# Interface edits in a minibinder against pyruvate-flavodoxin oxidoreductase

The starting design was a 75-residue minibinder modelled against bacterial pyruvate-flavodoxin oxidoreductase.

Target sequence: MKQMRNRIADLAQELIGLDICDCIKAPFKAWLEGKEDAKASKAATLEILKVLDKDTSNARANEILKEVSSKKDHLIKKSVWIFGGDGWAYDIGYGGLDHVLASGEDVKVLVFDTEVYSNTGGQSSKSTPVGAIAKFAASGKKTKKKDLGRMAMTYGYVYVAQVAMGADKNQLMKALTEAEKYNGPALIIAYAPCINHGLKAGMGKTQEQEKKAVESGYWHLYRYNPVLKNDGKSPFTLDSKEPKSPFRDFLMSEVRYTSLILQSKEEAERLFAKAEIDAKERYENYKKMNDGTSV

Starting design: QGFIINFFYDYDKDDGEQIVKLKIRDEDDDDPLDVTLKWKDGKATMTVSENDDIDVKVVKASPDFFVVEISPSLN

Backbone model:
């Protein structure tokens, strides 16, 4: 995609320097100016299509027009979105995801974070938090959830957001819109309860469970927008407020946590205490980033 | 780009599946593109609505992820 548009841009730049009619050059000049905007690139593309079949007295111009015609599907700026689950994004597809983000390509990624492989069998993934019971973590996950969002932020040029519709629909919409407008890679991580969580309130309450996750400090809402650096502002915005409800009450609302108590009260307390400390540390770090004092 | 995106997540208890809906529209146009993603029993599917002003192409689909290209229509 980007390589084809770079090739077209090189051809367009050469074409406007040739001794040919300005009527042929003008659409390509407009395309070069507006190629990164969907509407401007469409308008310029419509005018380019009118001149691609022209036969000029300049043989090189005719070669350029023919090559652009063979590549005409790349003239309009496209928005590219990748949608996937946490098993892909955190585990088996992480290497590819990281490559895309590192490349600087204008690609948007939306991850539905169910904290297990929800579409195969409920296996634990690197997104599964400490103390959660899942397949291959039958006595509770022992190690921290991978902080995929924080890892992606280290590039500095990746738009990153953490969202939860049930907690803040407007923040989610803002993050998706900002990511779409951003000229570069974006990663949006959406908390998505699934049947393997064992929601005690039932799966008809997934959005309420998302709200409880944020209010308890289990999940945090934020946006990292690299564009804000251009105005001398911190790129990080913490969108969730200080937790108002007990962290432990959230864990007790899901069978994947309460089942560990039935296996071992001692191990459950150890892992839940670790999970709560980890959550508090994450929140404090996000507060520092929001204040513009964190690196 | 000039797209405005709304997002809805739901769990369909009658069918036992996770549903993600996106509404994507041109900021100068009220006619949205609807994208629906569904996950159930190790399978994932995506459906995309017709829209006269927005072209959508599913360039890759798998149980693990989908790749979608969105652009203004040349109609």

The binder's sixth strand paired with the target's backbone at Ser79, Trp81 and Phe83, while its first strand lay across a largely hydrophobic surface. All structures and binding changes described here were computational predictions, not experimental observations. Each mutant was built from, and compared with, the best design so far, called the template.

## The first strand and the loops

Mutant 1 combined F3A, I4L, F7K and Y11E. Binder Phe7 had rested against target Leu110, Phe112, Leu172 and Leu176, Phe3 against target Ser79 and Glu180, and Tyr11 against target Met203. Predicted affinity fell sharply. Lys7 only grazed target Met165, and positions 3 and 11 also lost their packing. Placing a charge at a hydrophobic site probably contributed, although three rings were removed together.

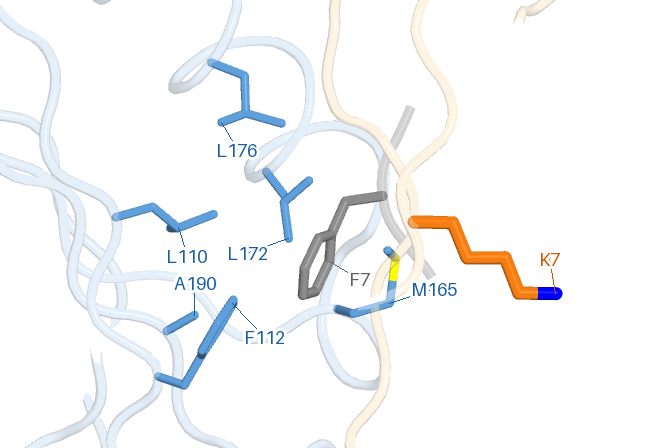
F7K beside target Leu110, Phe112, Leu172 and Leu176, with the old side chain gray, the new one orange and target residues blue. These views use one predicted model apiece and draw its polar contacts as dashes; some don't hold up in repeat predictions, and the text doesn't count them.

Mutant 2 carried D10Y, at a position with little contact, and D26E, at a salt bridge to target Lys39. Computed binding was essentially unchanged. Neither new residue held a contact, suggesting that this bridge was dispensable.

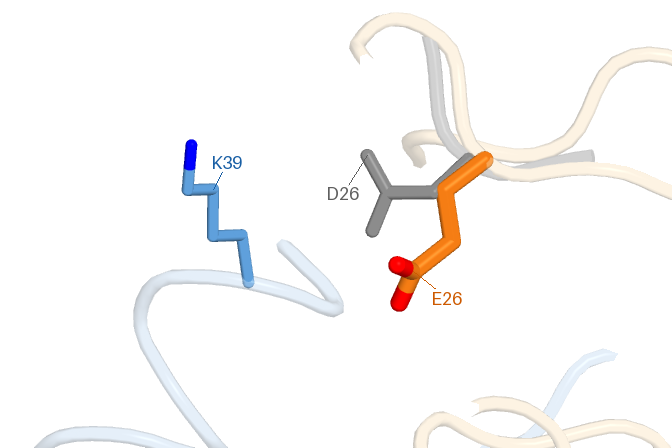
D26E beside target Lys39.

Mutant 3 introduced Q1G, N6D, N51H and P63K. Binder Gln1 had touched target Lys77 and Glu180, Asn6 target Met173, and Pro63 target Asn119. Computed binding went up, and this became the template. Gly1 made backbone hydrogen bonds to target Ala38 and Glu180, Asp6 added a salt bridge to target Lys169, and His51 stayed off the interface. The flexible terminus or the new charge pair may have helped, but neither was tested alone.

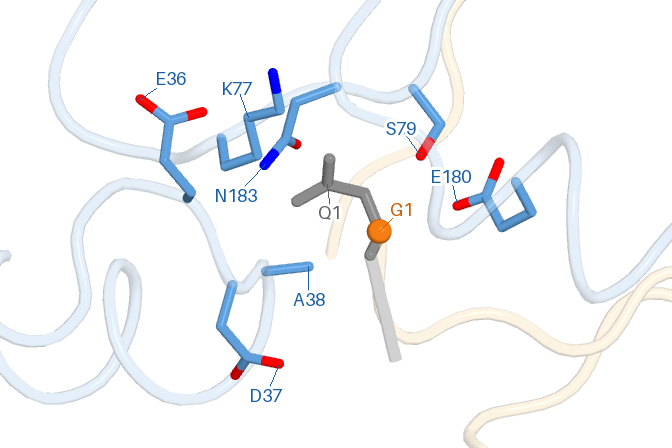
Q1G beside target Ala38, Lys77 and Glu180.

## The sixth strand and the hydrophobic surface

In mutant 4, D64I and V68L replaced residues lying against target Trp88 and against target Trp81 and Phe83, respectively. Predicted affinity held steady. Ile64 additionally reached target Ile92, while Leu68 kept the strand pairing but lost packing against Trp81, so the changes may have offset each other.

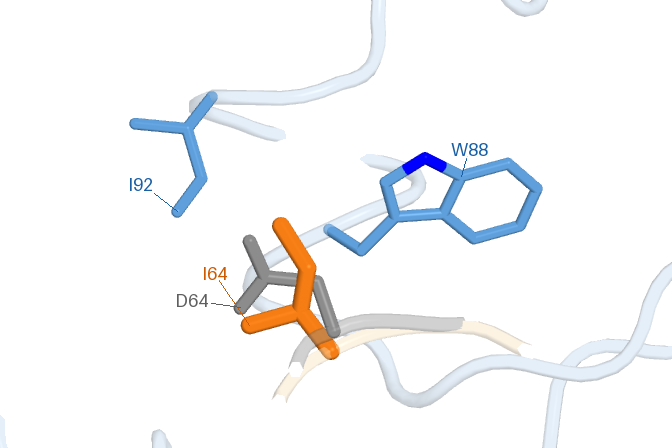
D64I beside target Trp88 and Ile92.

Mutant 5 combined G2H, F7N, V20M and G42Y. Binder Phe7 had occupied its hydrophobic site, Val20 had touched target Phe112, and Gly42 had bonded to the backbone of target Asn119. The set was predicted to diminish binding. His2 and Met20 gained contacts, but Tyr42 made none and the small, polar Asn7 left the site, a plausible source of the loss.

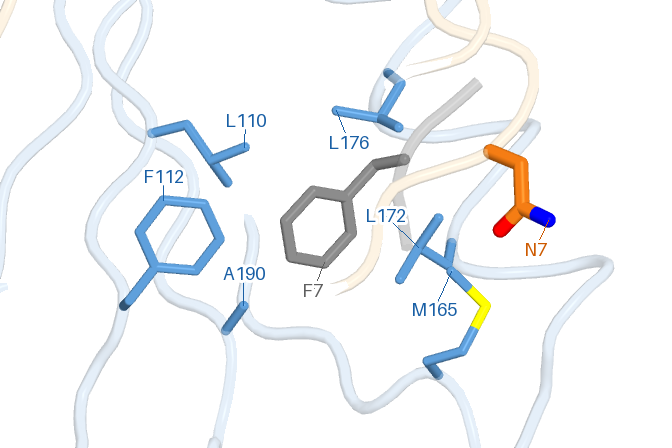
F7N beside target Leu110, Phe112, Leu172 and Ala190.

Mutant 6 carried F3Y, Y9F, Q18D and F66L. Binder Tyr9 had touched target Ala192 and hydrogen-bonded to target Pro193, and Gln18 had met target Ser118. Computed binding stayed about level. Phe9 settled against target Phe112 and Asp18 lost contact. Tyr3 kept its predecessor's partners and Leu66 its backbone bond, so much of the interface apparently tolerated the edits.

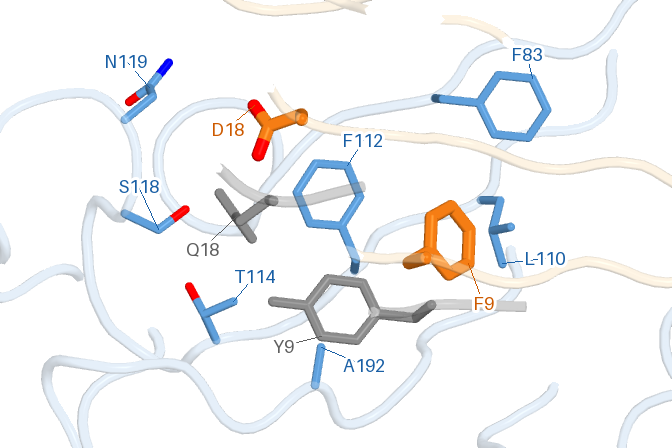
Y9F and Q18D beside target Phe112, Ser118 and Ala192.

In mutant 7, D28A removed a charge paired with target Lys39, and P72R replaced a proline lying among target Ala38, Lys42 and Ile76. Predicted affinity scarcely moved. The salt bridge disappeared and Arg72 retained only Lys42, implying that the lost contacts contributed little.

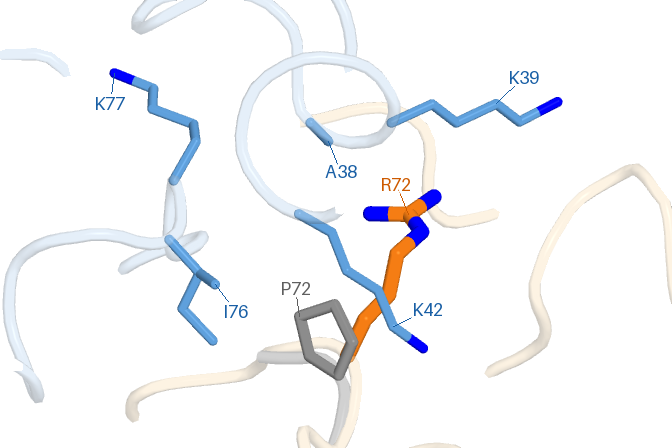
P72R beside target Ala38, Lys42 and Ile76.

Mutant 8 introduced I4V, F8Y, K63I and F65K. Binder Phe8 had contacted target Met165, Lys63 target Asn119, and Phe65 target Ile82 and Trp88. No clear change in binding was predicted. The replacements kept those partners, with the aliphatic stem of Lys65 perhaps standing in for the ring.

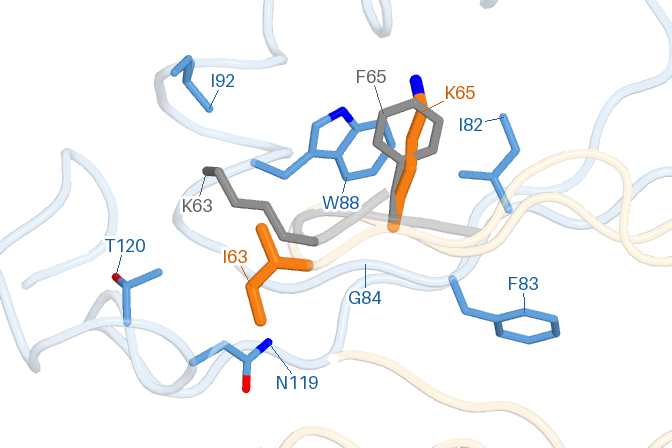
F65K and K63I beside target Ile82, Trp88 and Asn119.

Mutant 9 paired F65L with V68I, where the old residues had touched target Ile82 and Trp88, and target Trp81 and Phe83, respectively. Predicted affinity rose, and both edits joined the template. Their side-chain packing narrowed to Trp88 and Phe83, while the binder's first three residues gained backbone hydrogen bonds. Beta-branched isoleucine may have suited the paired strand, but the local contacts did not explain the gain, and neither edit was isolated.

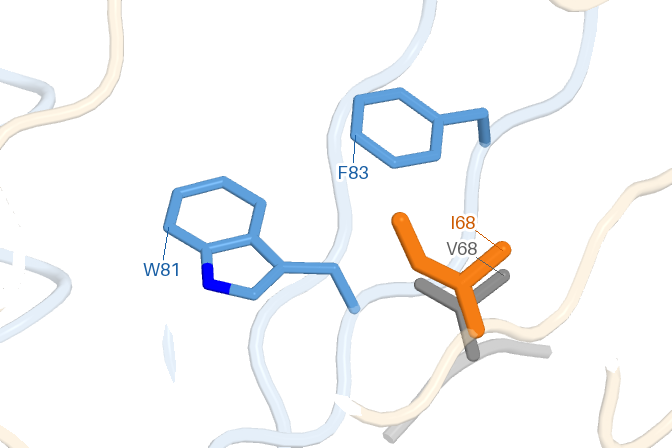
V68I beside target Trp81 and Phe83.

## The middle of the first strand

Mutant 10 carried D6I and L74H. Binder Asp6 had paired with target Lys169, and Leu74 had leaned on target Ile76. Computed binding went down. Ile6 lay against target Met165 and Met173 but could form no salt bridge, and His74 only brushed Ile76. Either loss could have been responsible.

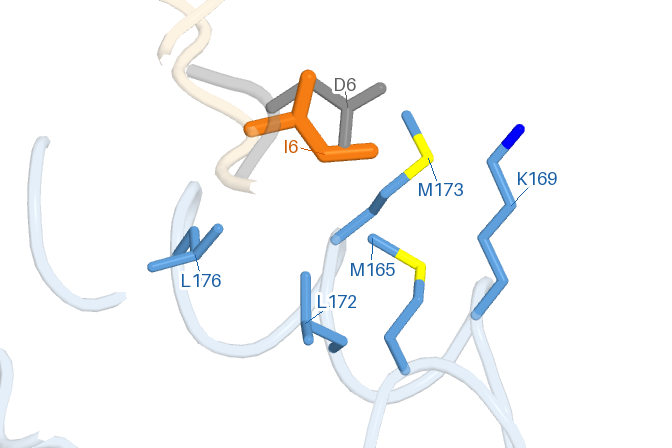
D6I beside target Met165, Lys169 and Met173.

Mutant 11 combined F3L, Y9K, E69A and I70V. Binder Phe3 had contacted target Glu180, Tyr9 had spanned target Phe112, Thr114 and Ala192, and Glu69 had paired with target Lys78. These edits were predicted to diminish binding. Val70 preserved the strand pairing, but Lys9 kept only Phe112 and Ala69 lost the salt bridge, pointing to side-chain losses as the likely cause.

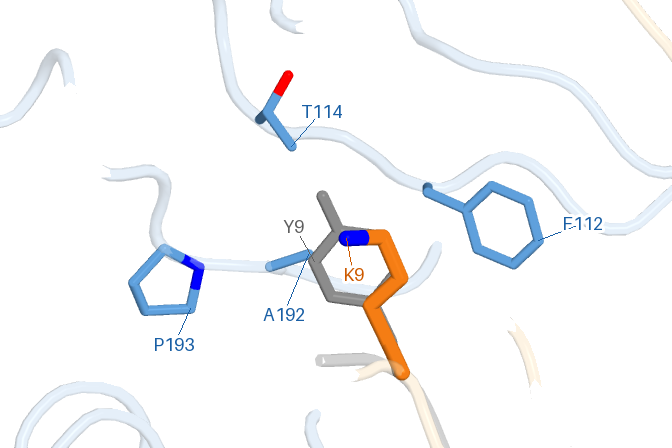
Y9K beside target Phe112, Thr114 and Ala192.

Mutant 12 introduced F7E, D26W, W39Y and I68M. In this template, Phe7 sat among target Leu110, Leu172 and Ala190, and binder Trp39 touched target Phe112. Predicted affinity fell. Glu7 turned to target Met165 and Lys169, and Tyr39 lost contact. Its salt bridge at position 7 and the packing of Trp26 against target Ala38 and Lys39 apparently did not compensate this mutant for the lost hydrophobic contacts.

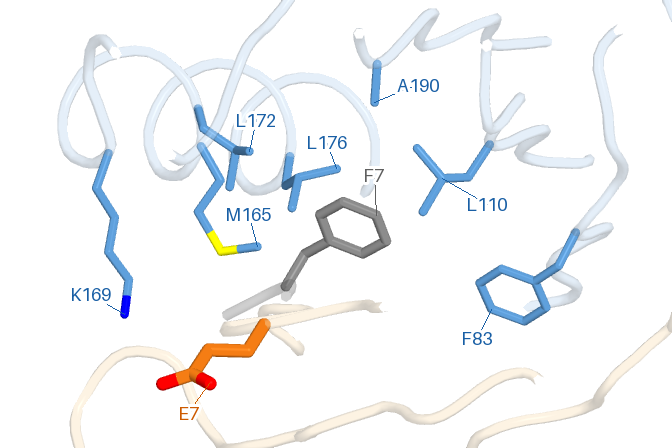
F7E beside target Leu110, Lys169, Leu172 and Ala190.

In mutant 13, I4F, F7Q, Y9N and Q18L replaced, among others, the rings facing target Leu110 and Phe112 and a glutamine bonded to target Asn119. Computed binding went down steeply. The binder shifted, with Gln7 against target Met165, Asn9 just reaching Phe112 and Leu18 disengaged. Losing both rings probably outweighed the new packing of Phe4 against target Met173 and Glu180.

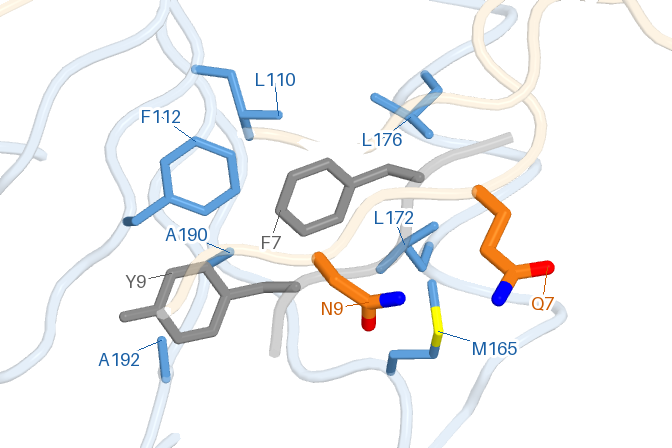
F7Q and Y9N beside target Leu110, Phe112, Leu172 and Ala192.

Mutant 14 paired F7K, at the hydrophobic site, with I68Y, beside target Phe83. A large fall in predicted affinity followed. Tyr68 kept the backbone bond and added packing against target Trp81, whereas Lys7 vacated its site and binder Asp6 lost its salt bridge. As in mutant 1, the lysine was a likely cause.

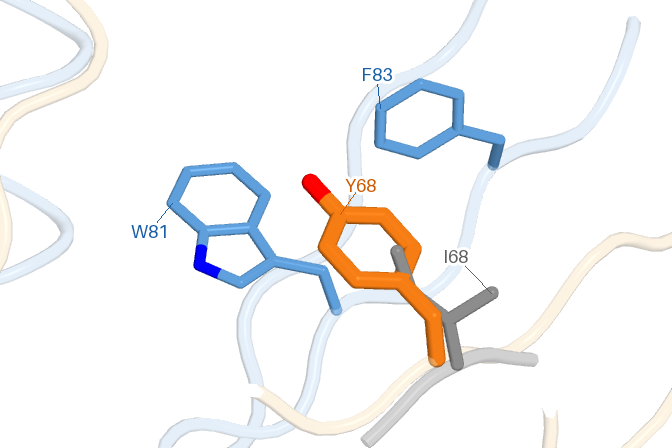
I68Y beside target Trp81 and Phe83.

Mutant 15 carried Y9F and K63P. Binder Tyr9 had touched target Phe112, Thr114 and Ala192, while Lys63 had only skimmed the target. Computed binding went down. Phe9 lost Thr114, and binder Gln18 released target Asn119. The hydroxyl may have mattered here, but Y9F had been tolerated in mutant 6, so the restored proline could also have been responsible.

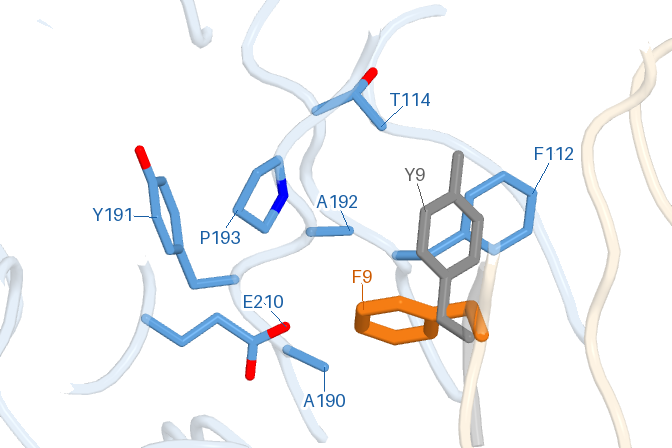
Y9F beside target Phe112, Thr114 and Ala192.

## The whole interface

The best design was mutant 9, which carried Q1G, N6D, N51H, P63K, F65L and V68I and had far higher predicted affinity than the start.

Final design: GGFIIDFFYDYDKDDGEQIVKLKIRDEDDDDPLDVTLKWKDGKATMTVSEHDDIDVKVVKASKDLFVIEISPSLN

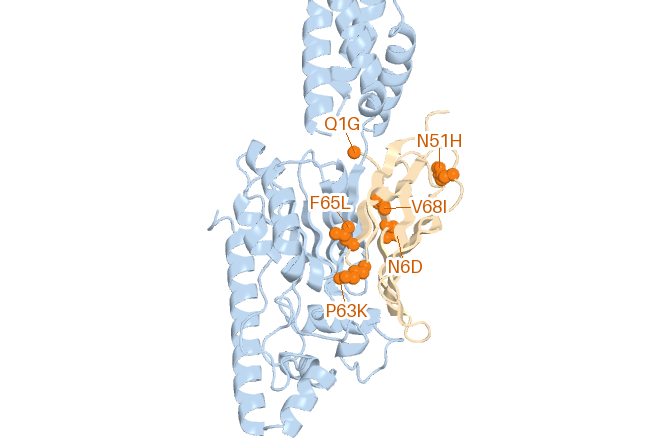
The final complex, with the target pale blue, the binder pale orange and side chains differing from the start as orange spheres.

The predictions favored phenylalanine at binder position 7, against target Leu110, Leu172 and Ala190. Every mutant with a polar or charged residue there fared worse, although each carried other edits. They also favored tyrosine at position 9 beside target Phe112, aspartate at position 6 opposite target Lys169 and, less certainly, glycine at position 1.

Along the target's strand edge, the preferred design kept backbone pairing through binder positions 66, 68 and 70, with Leu65 on target Trp88, Ile68 on target Phe83 and Glu69 beside target Lys78. Either salt bridge to target Lys39 appeared expendable. The main thing to avoid was exchanging the rings at positions 7 and 9 for polar side chains, which added packing elsewhere never made up for.